An exposed phenylalanine on a β-strand sits in the middle of this binding site, with a histidine and a loop proline nearby. The target is a C-type lysozyme inhibitor domain-containing protein from Rhodobacterales, and the binder is a nanobody.

Target sequence: MRLKFSAACIVALACASGAMAETNVPVFGKWDCEIMHFSLDGSTYVVSGQKINVKSVEKIADDAWGAEMTDGYRFAMFDVTADSLIWHSPASGDTFECKRLND

Starting nanobody: QVQLVESGGGLVQPGGSLRLSCAASGFTLSNAMVNWYRQVPGQGLEWVTSIFGPTYILYADSVKGRFTVSRDNPKSTVSLQMNSLKPEDTGVYYCMAFDPGSADPNHWGQGTQVTVSS

Computed backbone of the complex, before any changes:
Amino acid sequence: MRLKFSAACIVALACASGAMAETNVPVFGKWDCEIMHFSLDGSTYVVSGQKINVKSVEKIADDAWGAEMTDGYRFAMFDVTADSLIWHSPASGDTFECKRLND
Amino acid sequence: QVQLVESGGGLVQPGGSLRLSCAASGFTLSNAMVNWYRQVPGQGLEWVTSIFGPTYILYADSVKGRFTVSRDNPKSTVSLQMNSLKPEDTGVYYCMAFDPGSADPNHWGQGTQVTVSS
């Protein structure tokens, strides 16, 4: 009898291991912060008409998320709900209250 | 009232070390993001490092590996250990706390002078 890893186990581990983490990321979408507005998804941050590539978006507390761009720029989002967040830039110290934009 | 006070600045030779402290009163630092900035002569404010919660720590590339930020929640302080100091690190260092749960969420300290010179 050859020892199979149990092909189902290996396939299940490979299938399960990476794809299930991002189905509900509440900071993704379009946001109106009055002075500025932005959109964010897993790959692109758009602000004032400029596209910046996303390196990561990570949960940093129950209702807080941190974002890092591929150029090293970082910002954080706090008090996140389905319809609102607070955007904060460590780089500038700026803080904006934002509402979700719906089409 | 909320107050932040920086301390630990001074004159040090190149290659030396300093430890800055940022002490808070009137709010809990454990719920705040704490940012360190420096005002370099002839330049605007430069972001140095940030800490939020126990594990979310960011460094500017210019200080990574030389500076270490840490939080002491029982003492309501954030500390900035600065090693291998260079003349380029000279400036006024400010701590800033962003407390998202507060009606007045942004608080700045008064600054502490760091001078790195022979």
């Amino acid at each position: 009898m050859r020892l199979k890893f149990s092909a189902a186990c290996i396939v299940a581990l490979a299938c399960a291991s990476g794809a299930m983490a991002e189905t509900n990321v509440p900071v993704f979408g379009k946001w109106d912060c009055e002075i500025m507005h932005f959109s964010l998804d897993g790959s692109t941050y758009v602000v004032s008409g400029q596209k910046i590539n996303v390196k990561s978006v990570e949960k940093i507390a129950d209702d807080a998320w941190g974002a890092e761009m591929t150029d090293g720029y970082r910002f954080a989002m706090f008090d996140v709900t389905a319809d609102s967040l607070i955007w904060h830039s460590p780089a500038s110290g700026d803080t904006f209250e934002c509402k979700r934009l719906n089409d | 009232q909320v107050q932040l006070v920086e301390s630990g600045g001074g004159l040090v030779q190149p290659g030396g070390s300093l430890r800055l402290s940022c002490a808070a009163s009137g709010f809990t630092l454990s719920n705040a993001m704490v940012n360190w900035y420096r005002q370099v002569p002839g330049q605007g404010l430069e972001w140095v490092t940030s800490i939020f919660g126990p594990t979310y720590i960011l460094y500017a590339d210019s200080v990574k590996g030389r500076f270490t930020v840490s939080r002491d929640n029982p003492k309501s302080t954030v500390s900035l250990q600065m090693n291998s100091l260079k003349p380029e690190d000279t400036g006024v260092y400010y701590c800033m706390a962003f407390d998202p749960g507060s009606a007045d969420p942004n608080h700045w300290g008064q600054g502490t002078q760091v001078t790195v010179s022979s």

Numbering runs sequentially along each chain, without an antibody scheme. The structures are models, so read every effect on binding as a prediction, not a measurement. Each swap alters the nanobody, and each mutant is compared with the template, the best design so far. Only a mutant that beats the template replaces it.

## Position 33

Met33 in CDR1 rests on the target's Phe78 and Pro90. Is methionine 33 to phenylalanine a predicted upgrade? No, it's a large downgrade. No reliable binding pose emerges, perhaps because a rigid ring cannot adapt as methionine does.

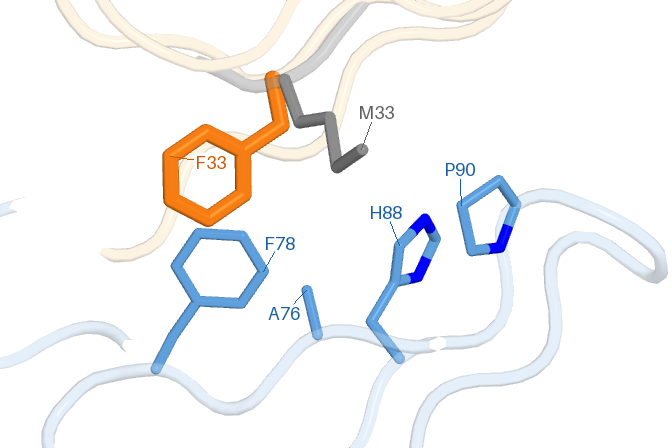
Methionine 33 to phenylalanine, overlaid on the template's pose near Phe78 and Pro90, with the old side chain gray, the new one orange and target residues blue. Throughout, dashed lines are the polar contacts of just the one model drawn; the discussion ignores those that don't recur across predictions.

## Position 106

Asn106 in CDR3 hydrogen-bonds to the target's Thr95. Would asparagine 106 to leucine be a gain or a loss for predicted binding? A loss. Leucine only grazes Thr95, and its lack of a hydrogen-bonding group is the likely cost.

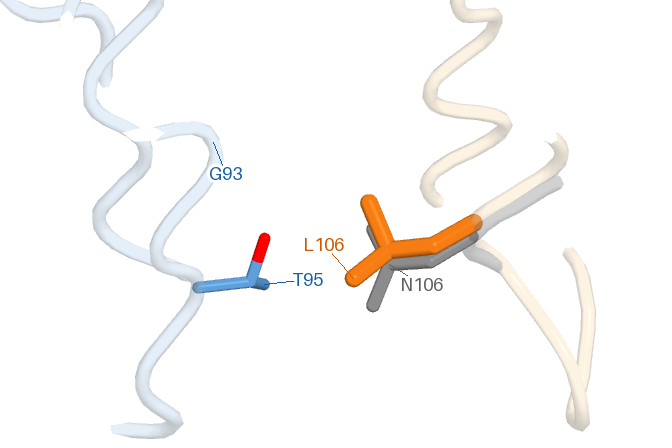
Asparagine 106 to leucine, beside Gly93 and Thr95.

## Position 50

Ser50 in CDR2 just brushes the target's Pro90. Does serine 50 to proline model as better, worse or a tie? Much worse. The pose becomes uncertain, possibly because proline distorts the nanobody's strand.

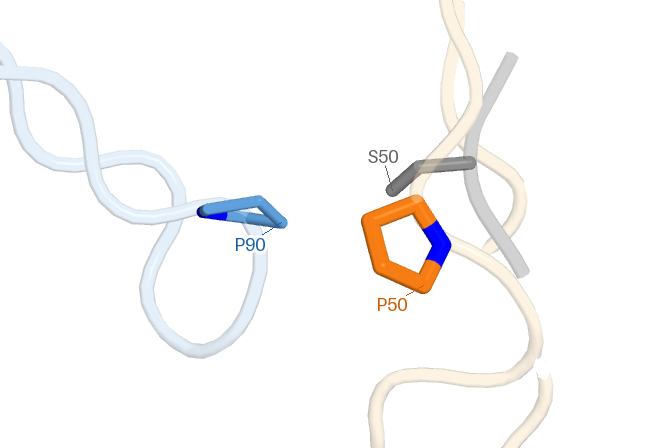
Serine 50 to proline, overlaid on the template's pose near Pro90.

## Positions 52 and 106

Phe52 in CDR2 covers the target's Ile60, Ala61, Ala64 and Phe78, while Asn106 bonds to its Thr95. Do phenylalanine 52 to tyrosine and asparagine 106 to glutamine together make a predicted upgrade? No, a steep downgrade. Without a trustworthy pose, contacts offer no explanation, and neither swap can be singled out.

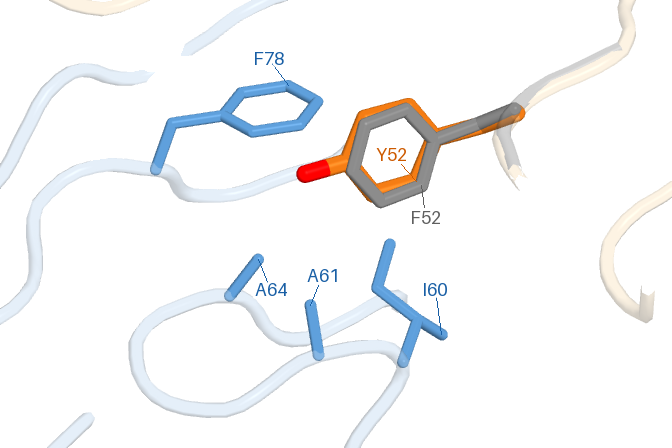
Phenylalanine 52 to tyrosine, overlaid on the template's pose near Ile60, Ala61, Ala64 and Phe78.

## Position 52

Phe52's partners on the target are all nonpolar. Would phenylalanine 52 to arginine bring a computed gain or loss? A heavy loss. The model finds no convincing pose, and a charge probably suits this greasy patch poorly.

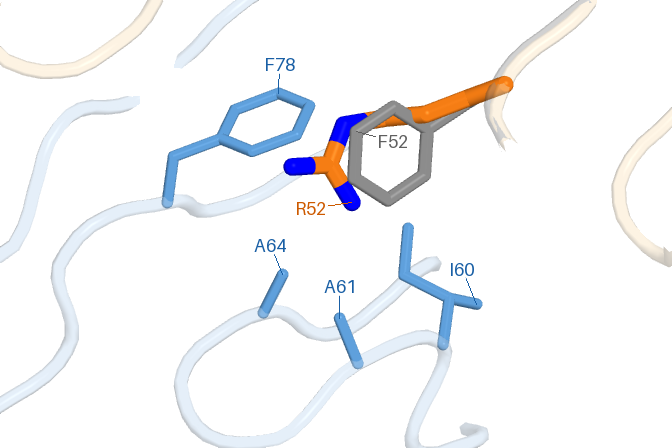
Phenylalanine 52 to arginine, overlaid on the template's pose near Ile60 and Phe78.

## Position 56

Tyr56 in CDR2 leans on the target's Ile60. Is tyrosine 56 to phenylalanine expected to be better, worse or level? Far worse, with no dependable pose. Only a hydroxyl is removed, and the known contacts don't reveal why it matters.

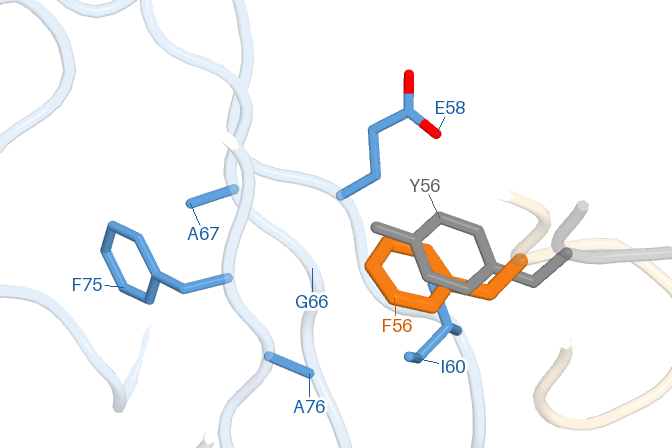
Tyrosine 56 to phenylalanine, near Glu58, Ile60 and Gly66.

## Positions 52 and 101

Phe52 lies on the target's nonpolar patch, while Gly101 in CDR3 makes no lasting contact. Is phenylalanine 52 to tyrosine with glycine 101 to lysine a predicted upgrade? Yes, and this mutant becomes the template. Tyr52 keeps the same partners, and Lys101 forms salt bridges with the target's Asp63 and Asp79, also packing against the latter. Charge pairing plausibly helps, though the two swaps' effects aren't separated.

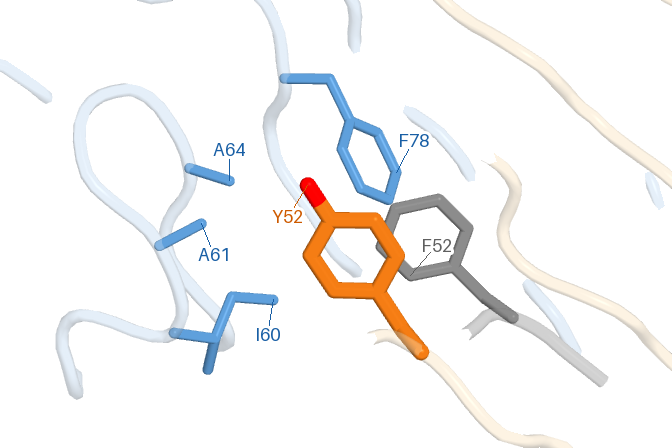
Phenylalanine 52 to tyrosine, against Ile60, Ala61, Ala64 and Phe78.

## Position 98

Phe98 in CDR3 began against the target's Phe78, Ile86, His88 and Thr95. Would phenylalanine 98 to proline be a modelled gain or loss? A large loss. No firm pose remains, likely because proline removes a broad packing surface and constrains the backbone.

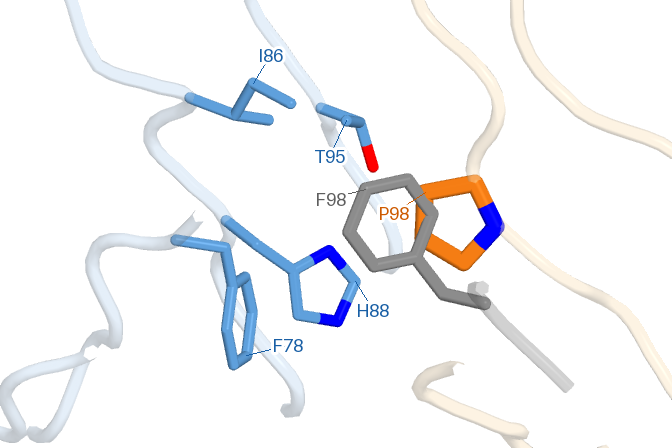
Phenylalanine 98 to proline, near Phe78, Ile86, His88 and Thr95.

## Position 58

Leu58 in CDR2 packs against the target's Arg74. Is the prediction for leucine 58 to glycine better, worse or a tie? Much worse. Glycine hardly reaches Arg74, although the nanobody's Tyr56 picks up the target's Gly66. Lost packing and a looser backbone could both contribute.

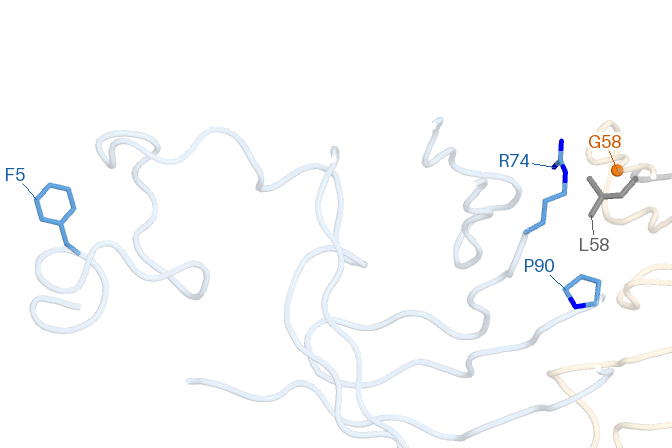
Leucine 58 to glycine, near Arg74 and Pro90.

## Position 103

Ala103 in CDR3 has no steady partner on the target. Is alanine 103 to glycine an upgrade in predicted binding? Yes, and it is carried forward. Glycine makes no steady contact either, so the benefit may come from freeing the loop's backbone.

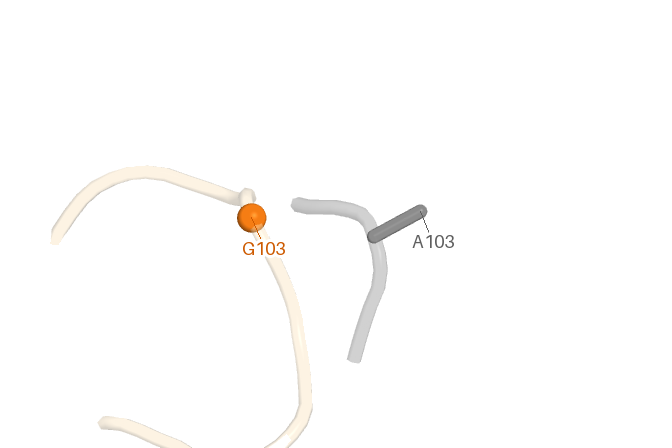
Alanine 103 to glycine, with no target residue close enough to draw.

## Position 100

Pro100 in CDR3 sits against the target's Phe78. Should we expect a gain or a loss from proline 100 to phenylalanine? A big loss. The pose is no longer credible, suggesting that the bulky ring crowds the site or that proline was bracing the loop.

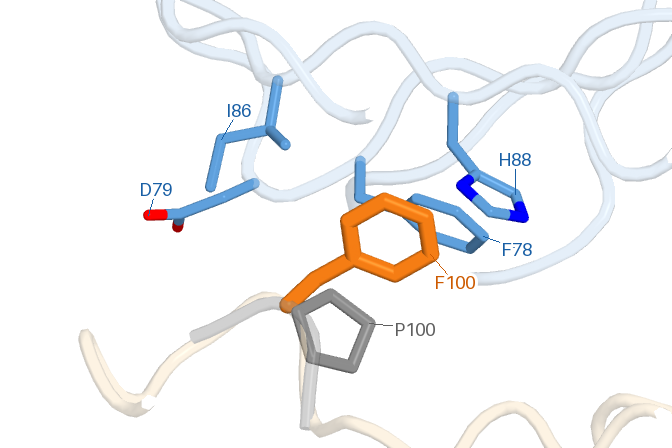
Proline 100 to phenylalanine, overlaid on the template's pose near Phe78, Asp79 and His88.

## Position 104

Asp104 in CDR3 makes no consistent target contact. Does aspartate 104 to isoleucine model as better, worse or a tie? About a tie, so the template stands. Isoleucine also finds no partner, which probably explains why losing the charge matters little.

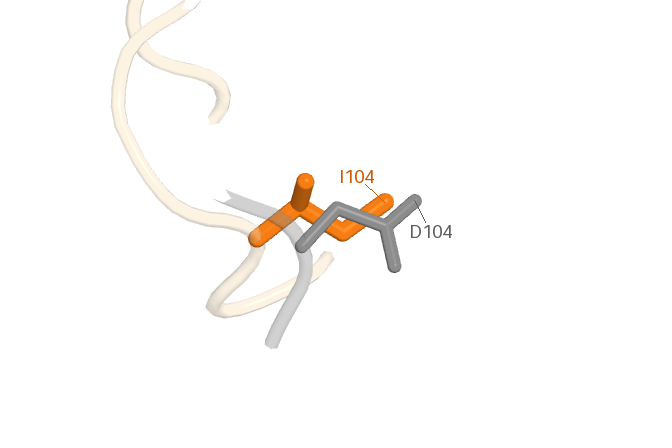
Aspartate 104 to isoleucine, with no target residue close enough to draw.

## Position 33 again

Met33 now touches the target's His88 as well as Phe78 and Pro90. Is methionine 33 to phenylalanine a predicted upgrade on this template? No, it's a downgrade. The ring reaches the same residues, so any misfit presumably lies in its shape or stiffness.

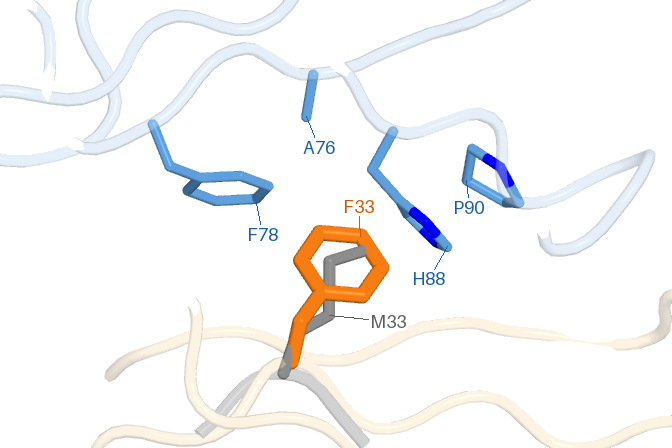
Methionine 33 to phenylalanine, near Phe78, His88 and Pro90.

## Positions 56 and 98

Tyr56 rests on the target's Ile60 and Gly66, and Phe98 on its Phe78 and His88. Would tyrosine 56 to lysine with phenylalanine 98 to serine be a computed gain or loss? A severe loss.

The nanobody shifts: Lys56 meets the target's Phe78 and forms salt bridges with Asp63 and Asp79, while Ser98 hydrogen-bonds to Thr95. Other hydrogen bonds appear, but the nanobody's Trp47, Tyr52 and Leu58 lose the target's Ala91, Ile60 and Arg74, respectively. New polar contacts apparently cannot repay the lost packing, though neither swap alone can be blamed.

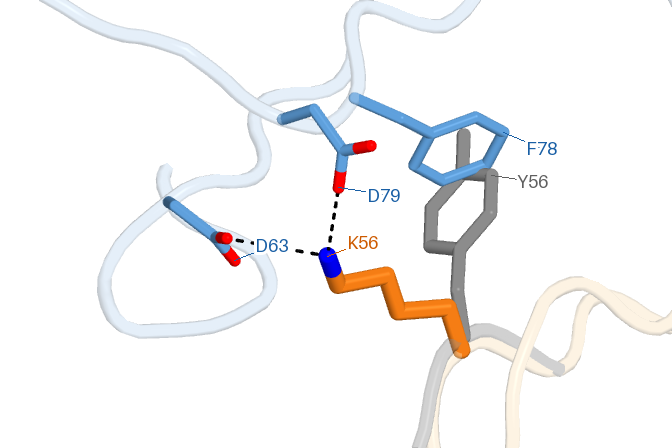
Tyrosine 56 to lysine, with the old binder overlaid on the new pose near Asp63, Phe78 and Asp79.

## Position 52 again

Tyr52 lies against the target's Ile60 and Phe78. Is tyrosine 52 to tryptophan predicted to be better, worse or level? Far worse. No reliable pose is found, so the double ring may be too large for this spot.

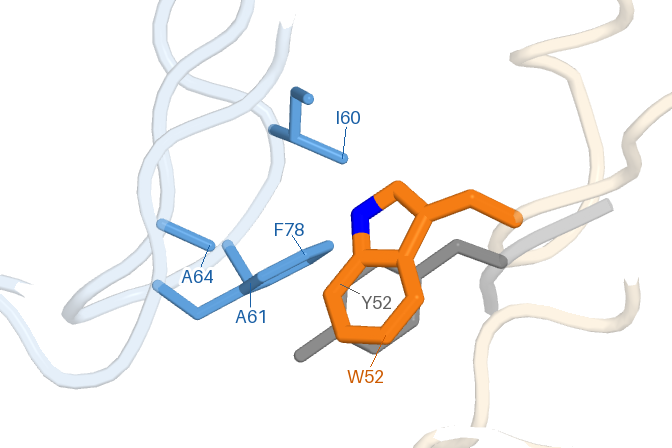
Tyrosine 52 to tryptophan, near Ile60, Ala61, Ala64 and Phe78.

## Position 106 again

Asn106 now only skims the target's Gly93 and Thr95. Is asparagine 106 to glutamine a modelled upgrade? Yes, and it joins the template. Gln106 hydrogen-bonds to Thr95 and the Gly93 backbone, probably thanks to its longer reach. The same swap was part of a losing pair on the starting design, so context seems to matter.

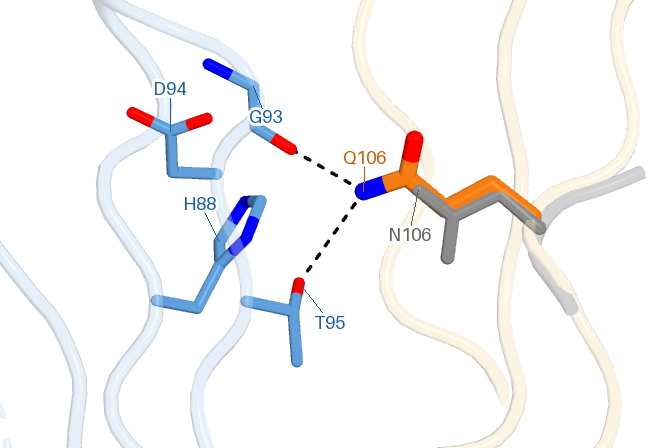
Asparagine 106 to glutamine, beside Gly93 and Thr95.

## Position 56 again

Tyr56 still contacts the target's Ile60 and Gly66. Would tyrosine 56 to phenylalanine now be a predicted gain or loss? A large loss. Both contacts persist, and the nanobody's Tyr59 adds a backbone hydrogen bond to the target's Arg74. The hydroxyl seems important, for reasons the contacts leave unexplained.

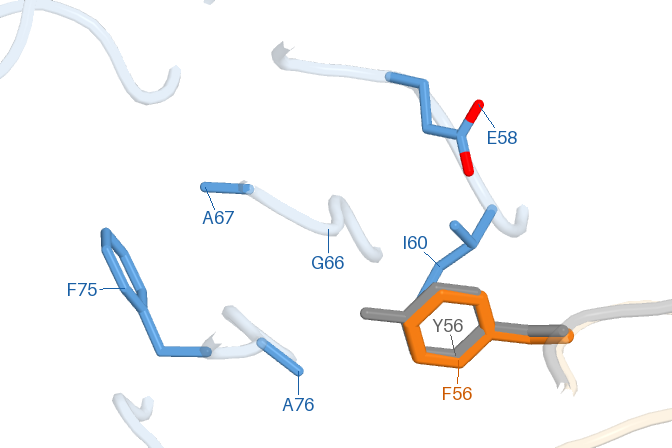
Tyrosine 56 to phenylalanine, near Glu58, Ile60 and Gly66.

## Positions 35 and 98

Asn35 in CDR1 hydrogen-bonds to the target's His88, while Phe98 packs against that histidine and Phe78. Does asparagine 35 to aspartate with phenylalanine 98 to threonine model as better, worse or a tie? Much worse, with no convincing pose. Burying a charge, losing the ring, or both could be responsible.

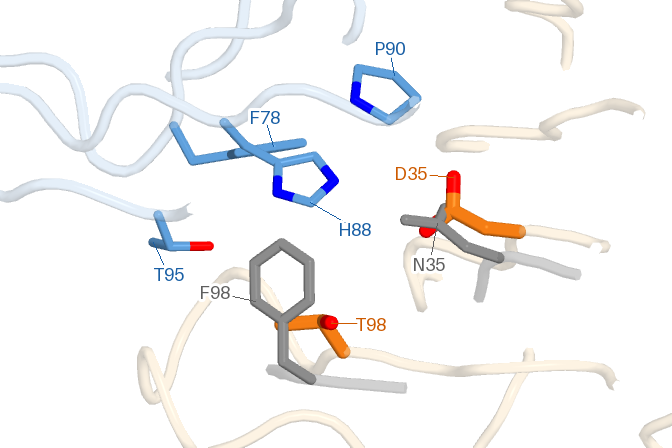
Asparagine 35 to aspartate and phenylalanine 98 to threonine, near Phe78, His88, Pro90 and Thr95.

## What this target wants

The best design carries Tyr52, Lys101, Gly103 and Gln106. Its modelled interface is confident, and its predicted binding is far better than the start's.

Final nanobody: QVQLVESGGGLVQPGGSLRLSCAASGFTLSNAMVNWYRQVPGQGLEWVTSIYGPTYILYADSVKGRFTVSRDNPKSTVSLQMNSLKPEDTGVYYCMAFDPKSGDPQHWGQGTQVTVSS

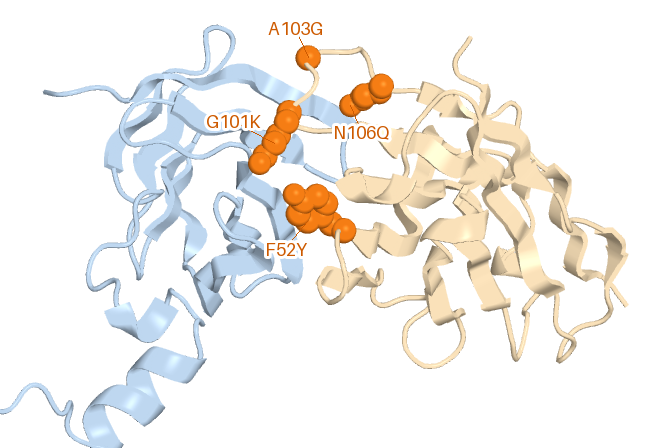
The final complex, with the target pale blue, the binder pale orange and the changed side chains as orange spheres.

The predictions favor close, well-sized packing around the target's Phe78 and His88, supplied by a flexible Met33, an aromatic Phe98 and a compact Pro100, with Asn35 hydrogen-bonding to the histidine. They favor a single aromatic ring at 52 and specifically tyrosine at 56 against the target's Ile60, plus leucine at 58 against its Arg74. The nanobody's framework residues Tyr37 and Trp47 hold the target's Pro90 loop, though neither was swapped.

Around that core, the models prefer polar groups with reach: Lys101 toward the target's Asp63, introduced together with Tyr52, and Gln106 toward its Gly93 and Thr95. Away from the target, glycine is favored at 103, while 104 accepts aspartate or isoleucine.

The predictions discourage larger rings at 33, 52 and 100, arginine at 52, proline at 50 or 98, glycine at 58, leucine at 106, removing Tyr56's hydroxyl, and trading the aromatic core for polar contacts.